An asparagine on a loop, near a phenylalanine and a leucine from the adjoining strand, gave this site its character: a polar group set among greasy ones. The target was a DUF2007 domain-containing protein from Chitinophagaceae, possibly just one domain of it, and the binder was a nanobody, numbered here sequentially along its chain. Every structure and binding outcome below was computed, and none was measured.

Target sequence: MKTSFSPEIITAVKNELAQLDLSTIEVDGVDMLPSQCYHFGLEPAHVLFNTNCPDTLKEKVESILSKYTQDDESSSQ

Starting nanobody: QVQLQESGGGLVQPGGSLRLSCSASGSISRIVSMGWYRQALGKQRELVANITSDGTTIYIDSVKGRFTISRDNAKNMVYLQMNSLKPEDTAVYFCNANIENDDDPHDMDNYWGQGTQVTVSS

In silico complex, binder last:
Amino acid sequence: MKTSFSPEIITAVKNELAQLDLSTIEVDGVDMLPSQCYHFGLEPAHVLFNTNCPDTLKEKVESILSKYTQDDESSSQ
Amino acid sequence: QVQLQESGGGLVQPGGSLRLSCSASGSISRIVSMGWYRQALGKQRELVANITSDGTTIYIDSVKGRFTISRDNAKNMVYLQMNSLKPEDTAVYFCNANIENDDDPHDMDNYWGQGTQVTVSS
């Protein structure tokens, strides 16, 4: 996912992602933090997932980002 | 094809210090992060420390204040300075790297070294 986020949205996304790291997870027998399974990059804003990232974690990360990536239905048909 | 090579492990007395080094070589696109994990006998491999390309660091609580991770981006190197070593730090230490996947811009790949033994003898 790549998009142009405002600085305040970037801060909000980082804050929500940081909450995931309050608990460790186990991936393929390795104990790690959720942030070890993905990377939230900037310029442009994007997410990279580790190929062994659990689907449940992918869903959480994508859900957080979707709050700030509105489907633009403002134009009338 | 990425290869990670660790060095610097060994036997040390409690309270001693070691410095681990890891180099990444091969077909390297963009390193997202590098870090260290460890596996003690009979236990799962666990995160010790990680550093992202922007310099952000993470440590597990049991090593904070004793271990320092650093990197040399120009040389694709990561280091772990381990001070005030304790017997419970005894483990095989593995270098880890997350590198962008050239074929899939939404993924990164995870690479491991072969490990270096650290033994803290009481």

In the starting model, the nanobody's framework residues Y37, Q44, R45, L47 and W112 covered the target from G29 to Q36, with R45 and L47 making backbone hydrogen bonds to target D31. V32 of CDR1 rested on target H39, and N50 of CDR2 on target Q36. CDR3 ran along target L48 to T51, with M108 also reaching target Y38 and H39. Each step was compared with the working design, the best one up to that point.

## Step 1: I28V

I28V, in CDR1, was predicted to bind worse. The isoleucine had no stable contact with the target, yet removing one methyl group left the complex without a reliable pose. The contacts do not explain this, though I28 may have supported the loop's shape. The starting nanobody remained the working design.

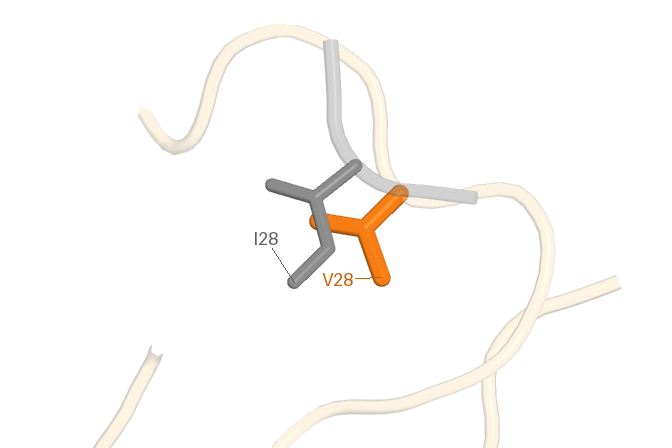
I28V, with no target residue near enough to draw; in the close-ups, old side chains are gray, new ones orange and target residues blue. Dashes in these pictures mark polar contacts in a single prediction; some don't hold up in repeat predictions, and the text doesn't count them.

## Step 2: I58M, D102E, D107T

Together, I58M, D102E and D107T were expected to help. In CDR2, I58 had only grazed target D21, L33, S35 and Q36, whereas the longer, more flexible methionine settled against L33, a natural hydrophobic partner. In CDR3, position 102 stayed clear of the target, and position 107 went from resting on target T51 to brushing L48, F49 and T51. The L33 contact was a plausible source of the gain, but no mutation was isolated. All three were carried forward.

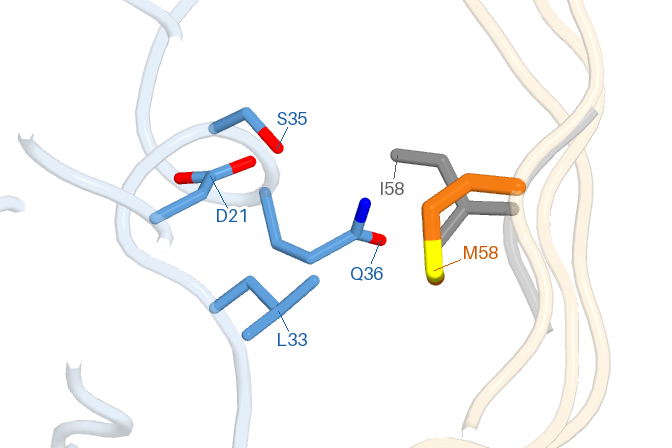
I58M with target D21, L33, S35 and Q36.

## Step 3: H106L

The predicted effect of H106L was negative. This CDR3 residue kept its backbone hydrogen bond to target F49, and framework Q44 even gained a hydrogen bond to target E26. Nothing in the contacts accounted for the loss, and the histidine stayed.

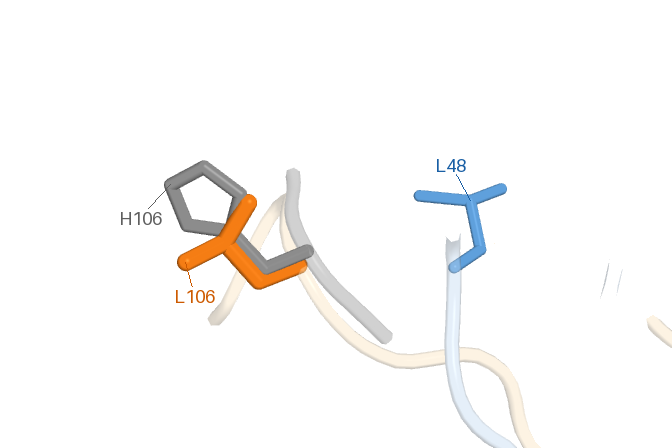
H106L beside target L48.

## Step 4: E100D, H106F, D109S

With E100D, H106F and D109S, the nanobody was predicted to bind far worse. E100 had lain against target L48, H106 had paired with the backbone of target F49, and D109 had skimmed target N50 and T51. Afterwards no pose could be trusted. Shortening E100 might have cost the L48 contact, but any of these CDR3 changes could have been responsible, and none was kept.

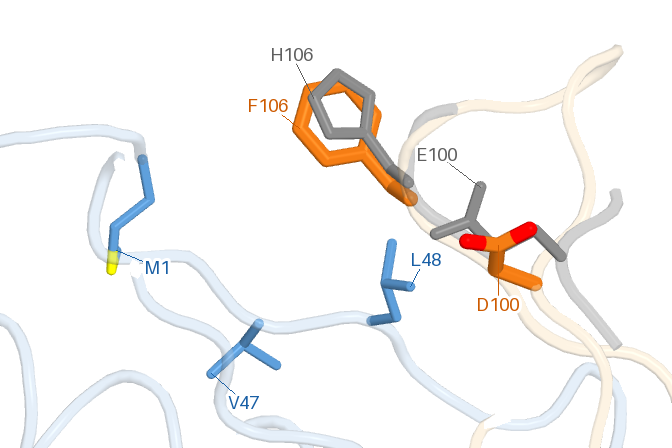
H106F and E100D with target M1, V47 and L48.

## Step 5: T107V

T107V was expected to hurt. Valine has nearly the shape of threonine, with a methyl in place of the hydroxyl, and it sat firmly against target T51 where threonine had lightly touched L48, F49 and T51. Closer contact thus brought no benefit, for reasons the interface did not reveal. T107 was retained.

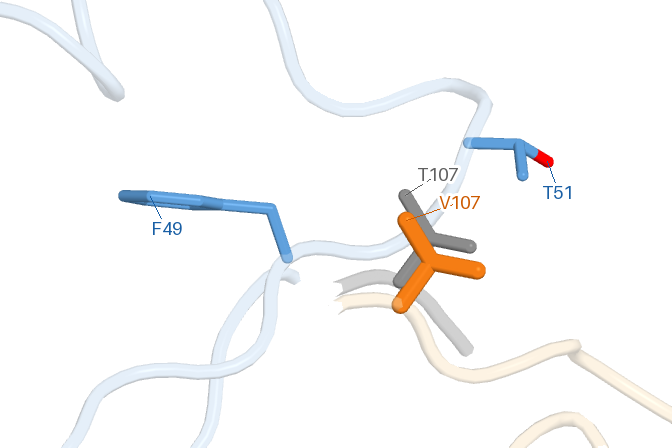
T107V with target F49 and T51.

## Step 6: N110T

The N110T variant was predicted to bind better. The asparagine in CDR3 had made only glancing contact with target N50, while the threonine formed a hydrogen bond to it. An amide can both donate and accept hydrogen bonds, so it suits a neighbouring hydroxyl, and firmer engagement of target N50 probably explained the gain. T110 entered the working design.

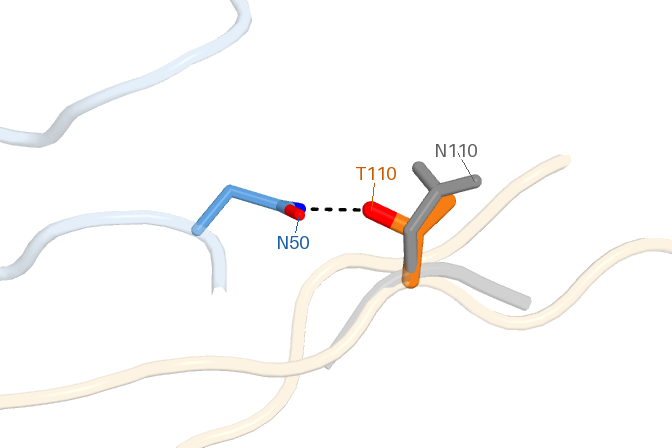
N110T beside target N50.

## Step 7: T52L

T52L, in CDR2, had a large negative predicted effect. Both side chains merely skirted target H39, so the extra bulk bought no packing, and framework Q44 lost a hydrogen bond to target D31. Leucine may have disturbed CDR2 or the nanobody's seating, although the contacts gave little explanation for so large a drop. The threonine stayed.

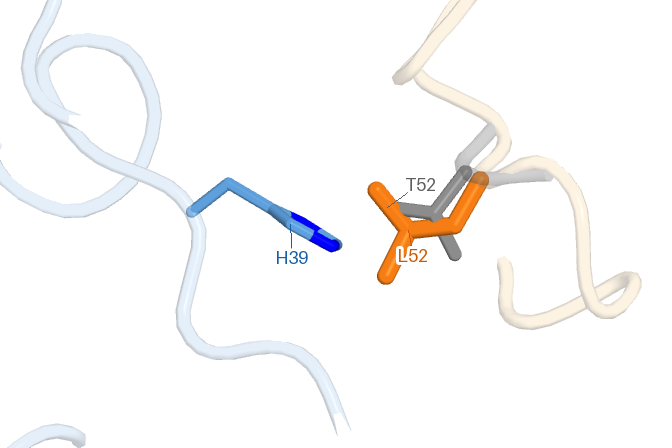
T52L beside target H39.

## Step 8: D104N, H106L

Pairing D104N with H106L gave a design predicted to bind worse. Position 104 had no lasting target contact in either form, and L106 preserved the backbone bond to target F49, but framework L47 lost its packing against target M32. Since H106L had been unfavourable alone, it was the likelier cause. The pair was dropped.

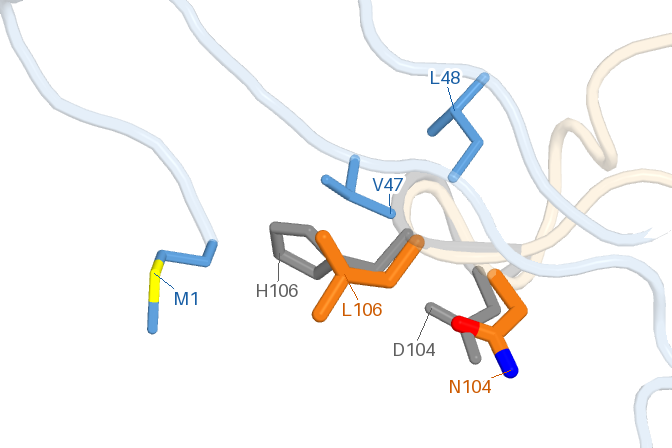
H106L and D104N with target M1, V47 and L48.

## Step 9: M58I, P105E, T107R

M58I, P105E and T107R left predicted binding about the same. Restoring isoleucine exchanged the packing on target L33 for faint contacts around it. Meanwhile E105 formed a salt bridge with target K2, where proline had just brushed target L48, and R107 lay against target T51 and hydrogen bonded to it. Gains and losses may have cancelled, or each may have mattered little. The working design was unchanged.

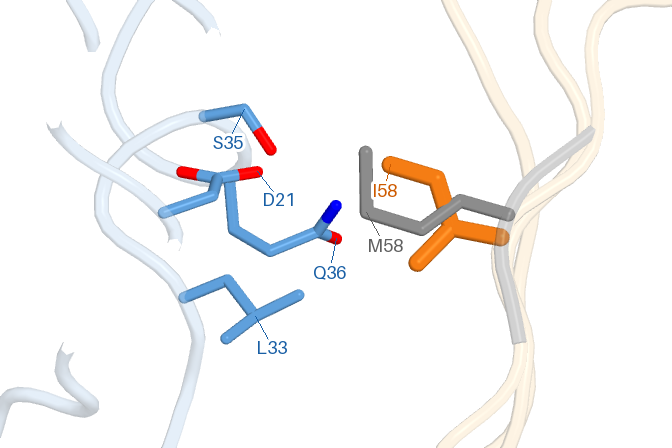
M58I with target D21, L33, S35 and Q36.

## Step 10: N98L, M108H

N98L with M108H was expected to hurt badly. N98 had hydrogen bonded to target N50, while M108 had nestled against target Y38, H39 and N50, its backbone bonded to target F49 and T51. The variant had no dependable pose. Leucine cannot make a side-chain hydrogen bond, and histidine is stiffer and more polar than methionine, so either could have undone the fit. Both were discarded.

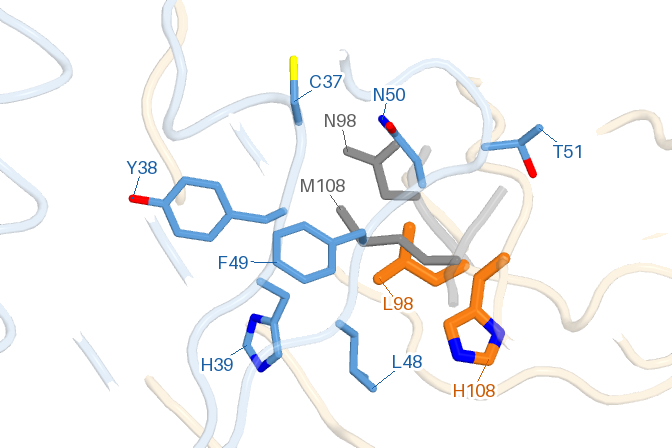
M108H and N98L with target C37 to H39 and L48 to T51.

## Step 11: P105L, D109L

For P105L and D109L, the predicted effect was negative. Position 105 remained in marginal contact with target L48. D109, which in the working design hydrogen bonded to target T51, became a leucine that could only lean on it. T107 gained packing on T51 too, but Q44 lost its bond to target D31, L47 came off target M32, and M108 came off target H39. Losing the polar contact or the proline's rigidity may have shifted the interface, and neither mutation was kept.

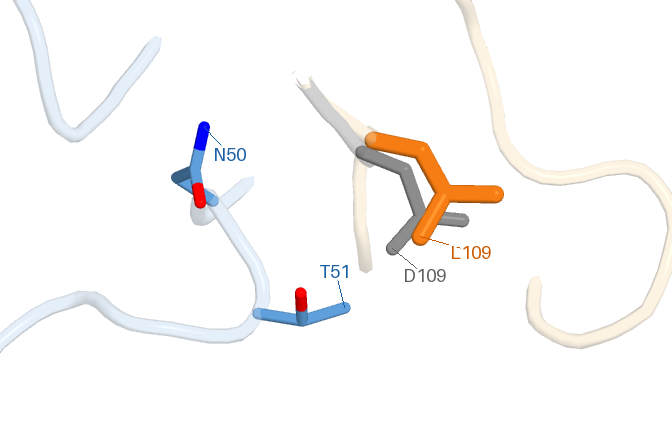
D109L with target N50 and T51.

## Step 12: P105L, D109N, T110I

The combination of P105L, D109N and T110I was predicted to bind much worse. L105 still hardly met target L48, N109 slipped to a faint contact with target T51, and I110 rested on target N50 without a hydrogen bond. N98 also lost its bond to target N50, and L47 its contact with target M32, although T107 gained packing on target T51. The collective loss of polar contacts on this target loop probably mattered. The set was rejected.

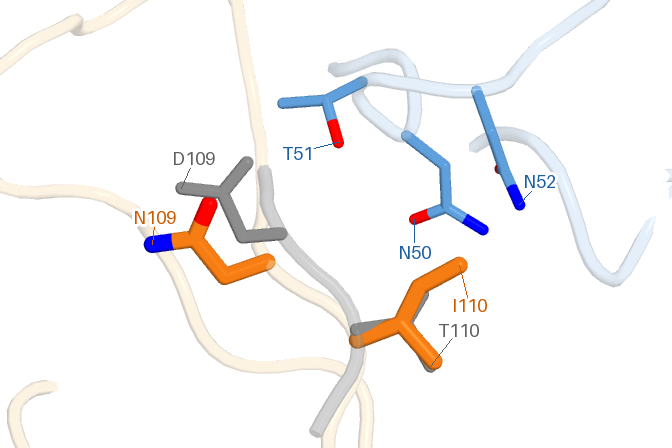
T110I and D109N with target N50, T51 and N52.

## Step 13: T107S, M108Q

T107S and M108Q had a strongly negative predicted effect. S107 brushed target L48 and F49 but no longer T51. Q108 kept the backbone pairing, lay against target L48 and N50, and added hydrogen bonds to N50 and T51, but it gave up target Y38 and H39. Elsewhere, Q44, L47 and N98 lost contacts with target D31, M32 and N50, respectively. An amide seemed a poor substitute for methionine against those rings, though T107S could have contributed. Neither was adopted.

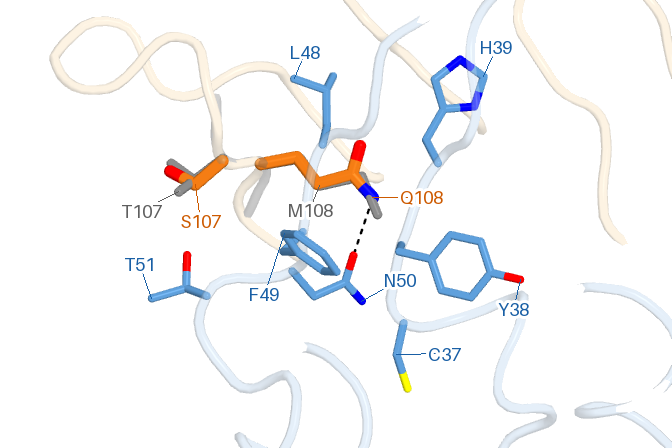
M108Q and T107S with target C37 to H39 and L48 to T51.

## Step 14: D103E

D103E made no appreciable difference to predicted binding. Neither acid had a persistent target contact, so adding a methylene while keeping the charge changed little in this part of CDR3. D103 stayed.

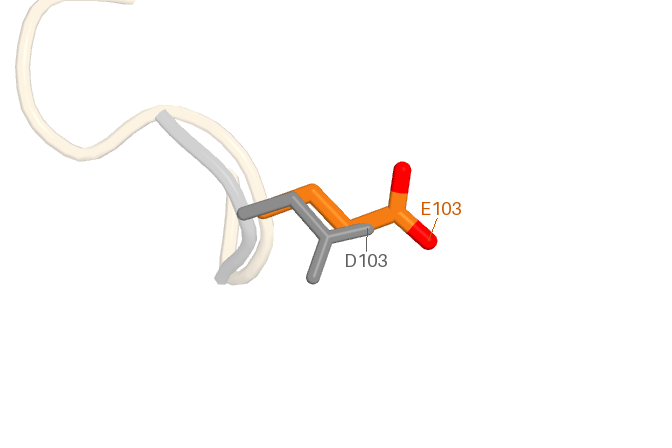
D103E, with no target residue close enough to draw.

## Step 15: D109N, T110S

The predicted effect of D109N with T110S was neutral. N109 kept the hydrogen bond to target T51, S110 kept the one to target N50, and T107 gained packing on T51. With these bonds intact, the aspartate's charge and the threonine's methyl both appeared dispensable. The working design stood.

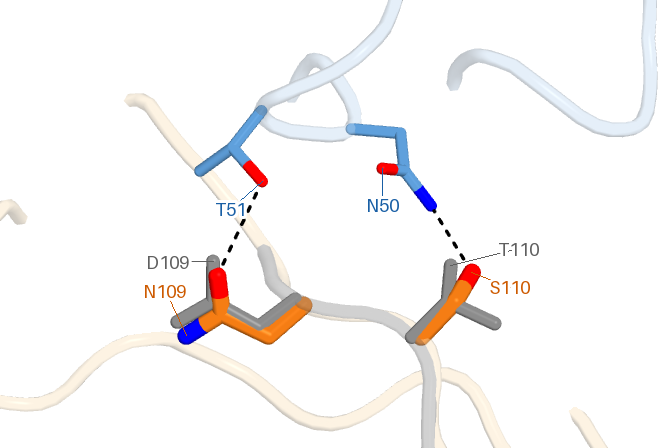
D109N and T110S with target N50 and T51.

## Step 16: V32I, N50T, M58F

Changing the nanobody by V32I, N50T and M58F was expected to hurt. I32 kept target H39 and also reached target L48, T50 still lay on target Q36, and F58 still lay on target L33. The only contact lost was between framework L47 and target M32. Larger side chains might have nudged the framework away, but the cause could not be assigned, and all three were dropped.

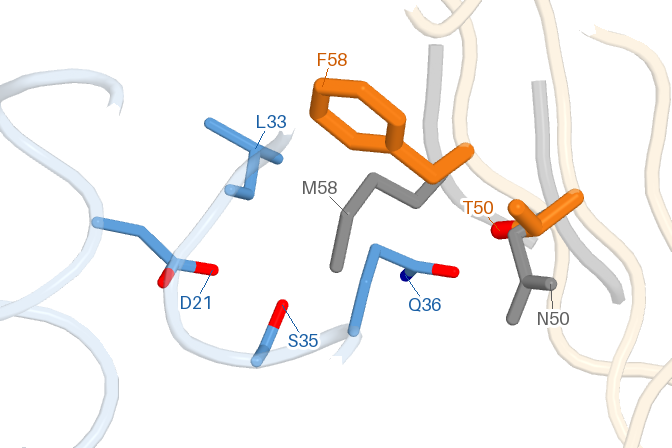
M58F and N50T with target D21, L33, S35 and Q36.

## Step 17: H106K, T107Q, D109N

A nanobody carrying H106K, T107Q and D109N was predicted to bind far worse. K106 maintained the backbone bond to target F49 and Q107 pressed against target T51, but N109 only grazed T51. Asparagine had held that hydrogen bond in step 15, so its neighbours may have altered the loop here. Every variant replacing H106 had also fared poorly. None of these mutations was retained.

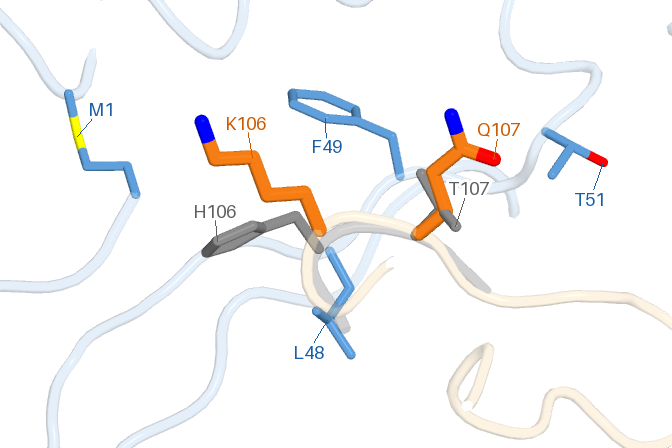
H106K and T107Q with target M1, L48, F49 and T51.

## Step 18: D104N, T110F

D104N with T110F was predicted to bind better. Position 104 again made no regular target contact. F110 gave up the hydrogen bond to target N50 and instead spread across target M32, Q36 and N50, while N98 gained a hydrogen bond to the backbone of target Q36 and M108 gained packing on target F49. An aromatic face suits both a methionine and flat amide groups, so the ring was the likelier contributor, although it was never tested alone. Both mutations were carried forward.

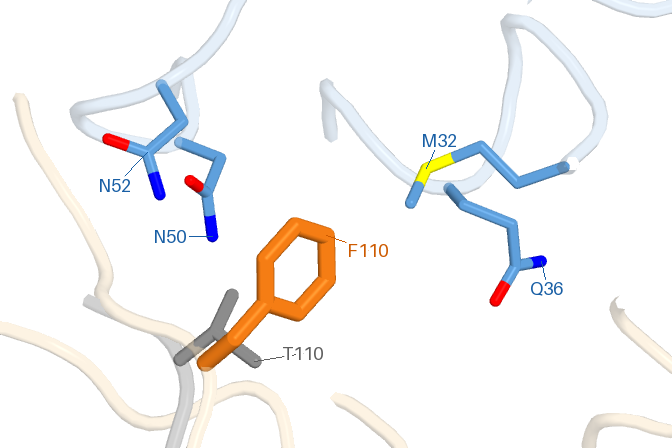
T110F with target M32, Q36, N50 and N52.

## What this target wants

The design from step 18 was the best overall. It carried I58M, D102E, D104N, D107T and N110F, had a confidently modelled interface, and was predicted to bind far better than the start.

Final nanobody: QVQLQESGGGLVQPGGSLRLSCSASGSISRIVSMGWYRQALGKQRELVANITSDGTTMYIDSVKGRFTISRDNAKNMVYLQMNSLKPEDTAVYFCNANIENEDNPHTMDFYWGQGTQVTVSS

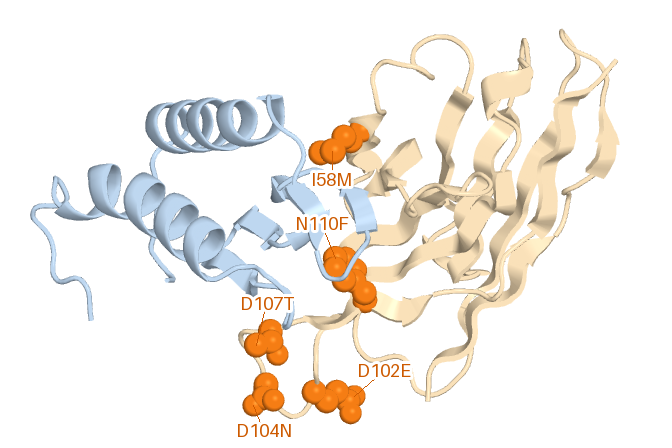
The final complex, with the target pale blue, the nanobody pale orange and side chains that differ from the start as orange spheres.

The predictions favoured a binder that covered the target's hydrophobic residues while satisfying its polar loop. Framework Y37, R45, L47 and W112 lay over target V30 to Q36 and were never varied, and M58 added flexible hydrophobic contact with target L33. In CDR3, the favoured arrangement was methionine at 108 against target Y38, H39, L48, F49 and N50, asparagine at 98 bonding to target Q36 and N50, and a hydrogen-bonding side chain at 109 for target T51. Position 110 accepted a small hydroxyl residue, but the best design had an aromatic ring there, spanning target M32, Q36 and N50.

The predictions argued against I28V, T52L, H106L and T107V, each unfavourable alone despite little side-chain contact to lose. On the weaker evidence of combined mutations, they also disfavoured polar replacements for M108, leucine at 98 or 109, and changes that pulled framework L47 off target M32.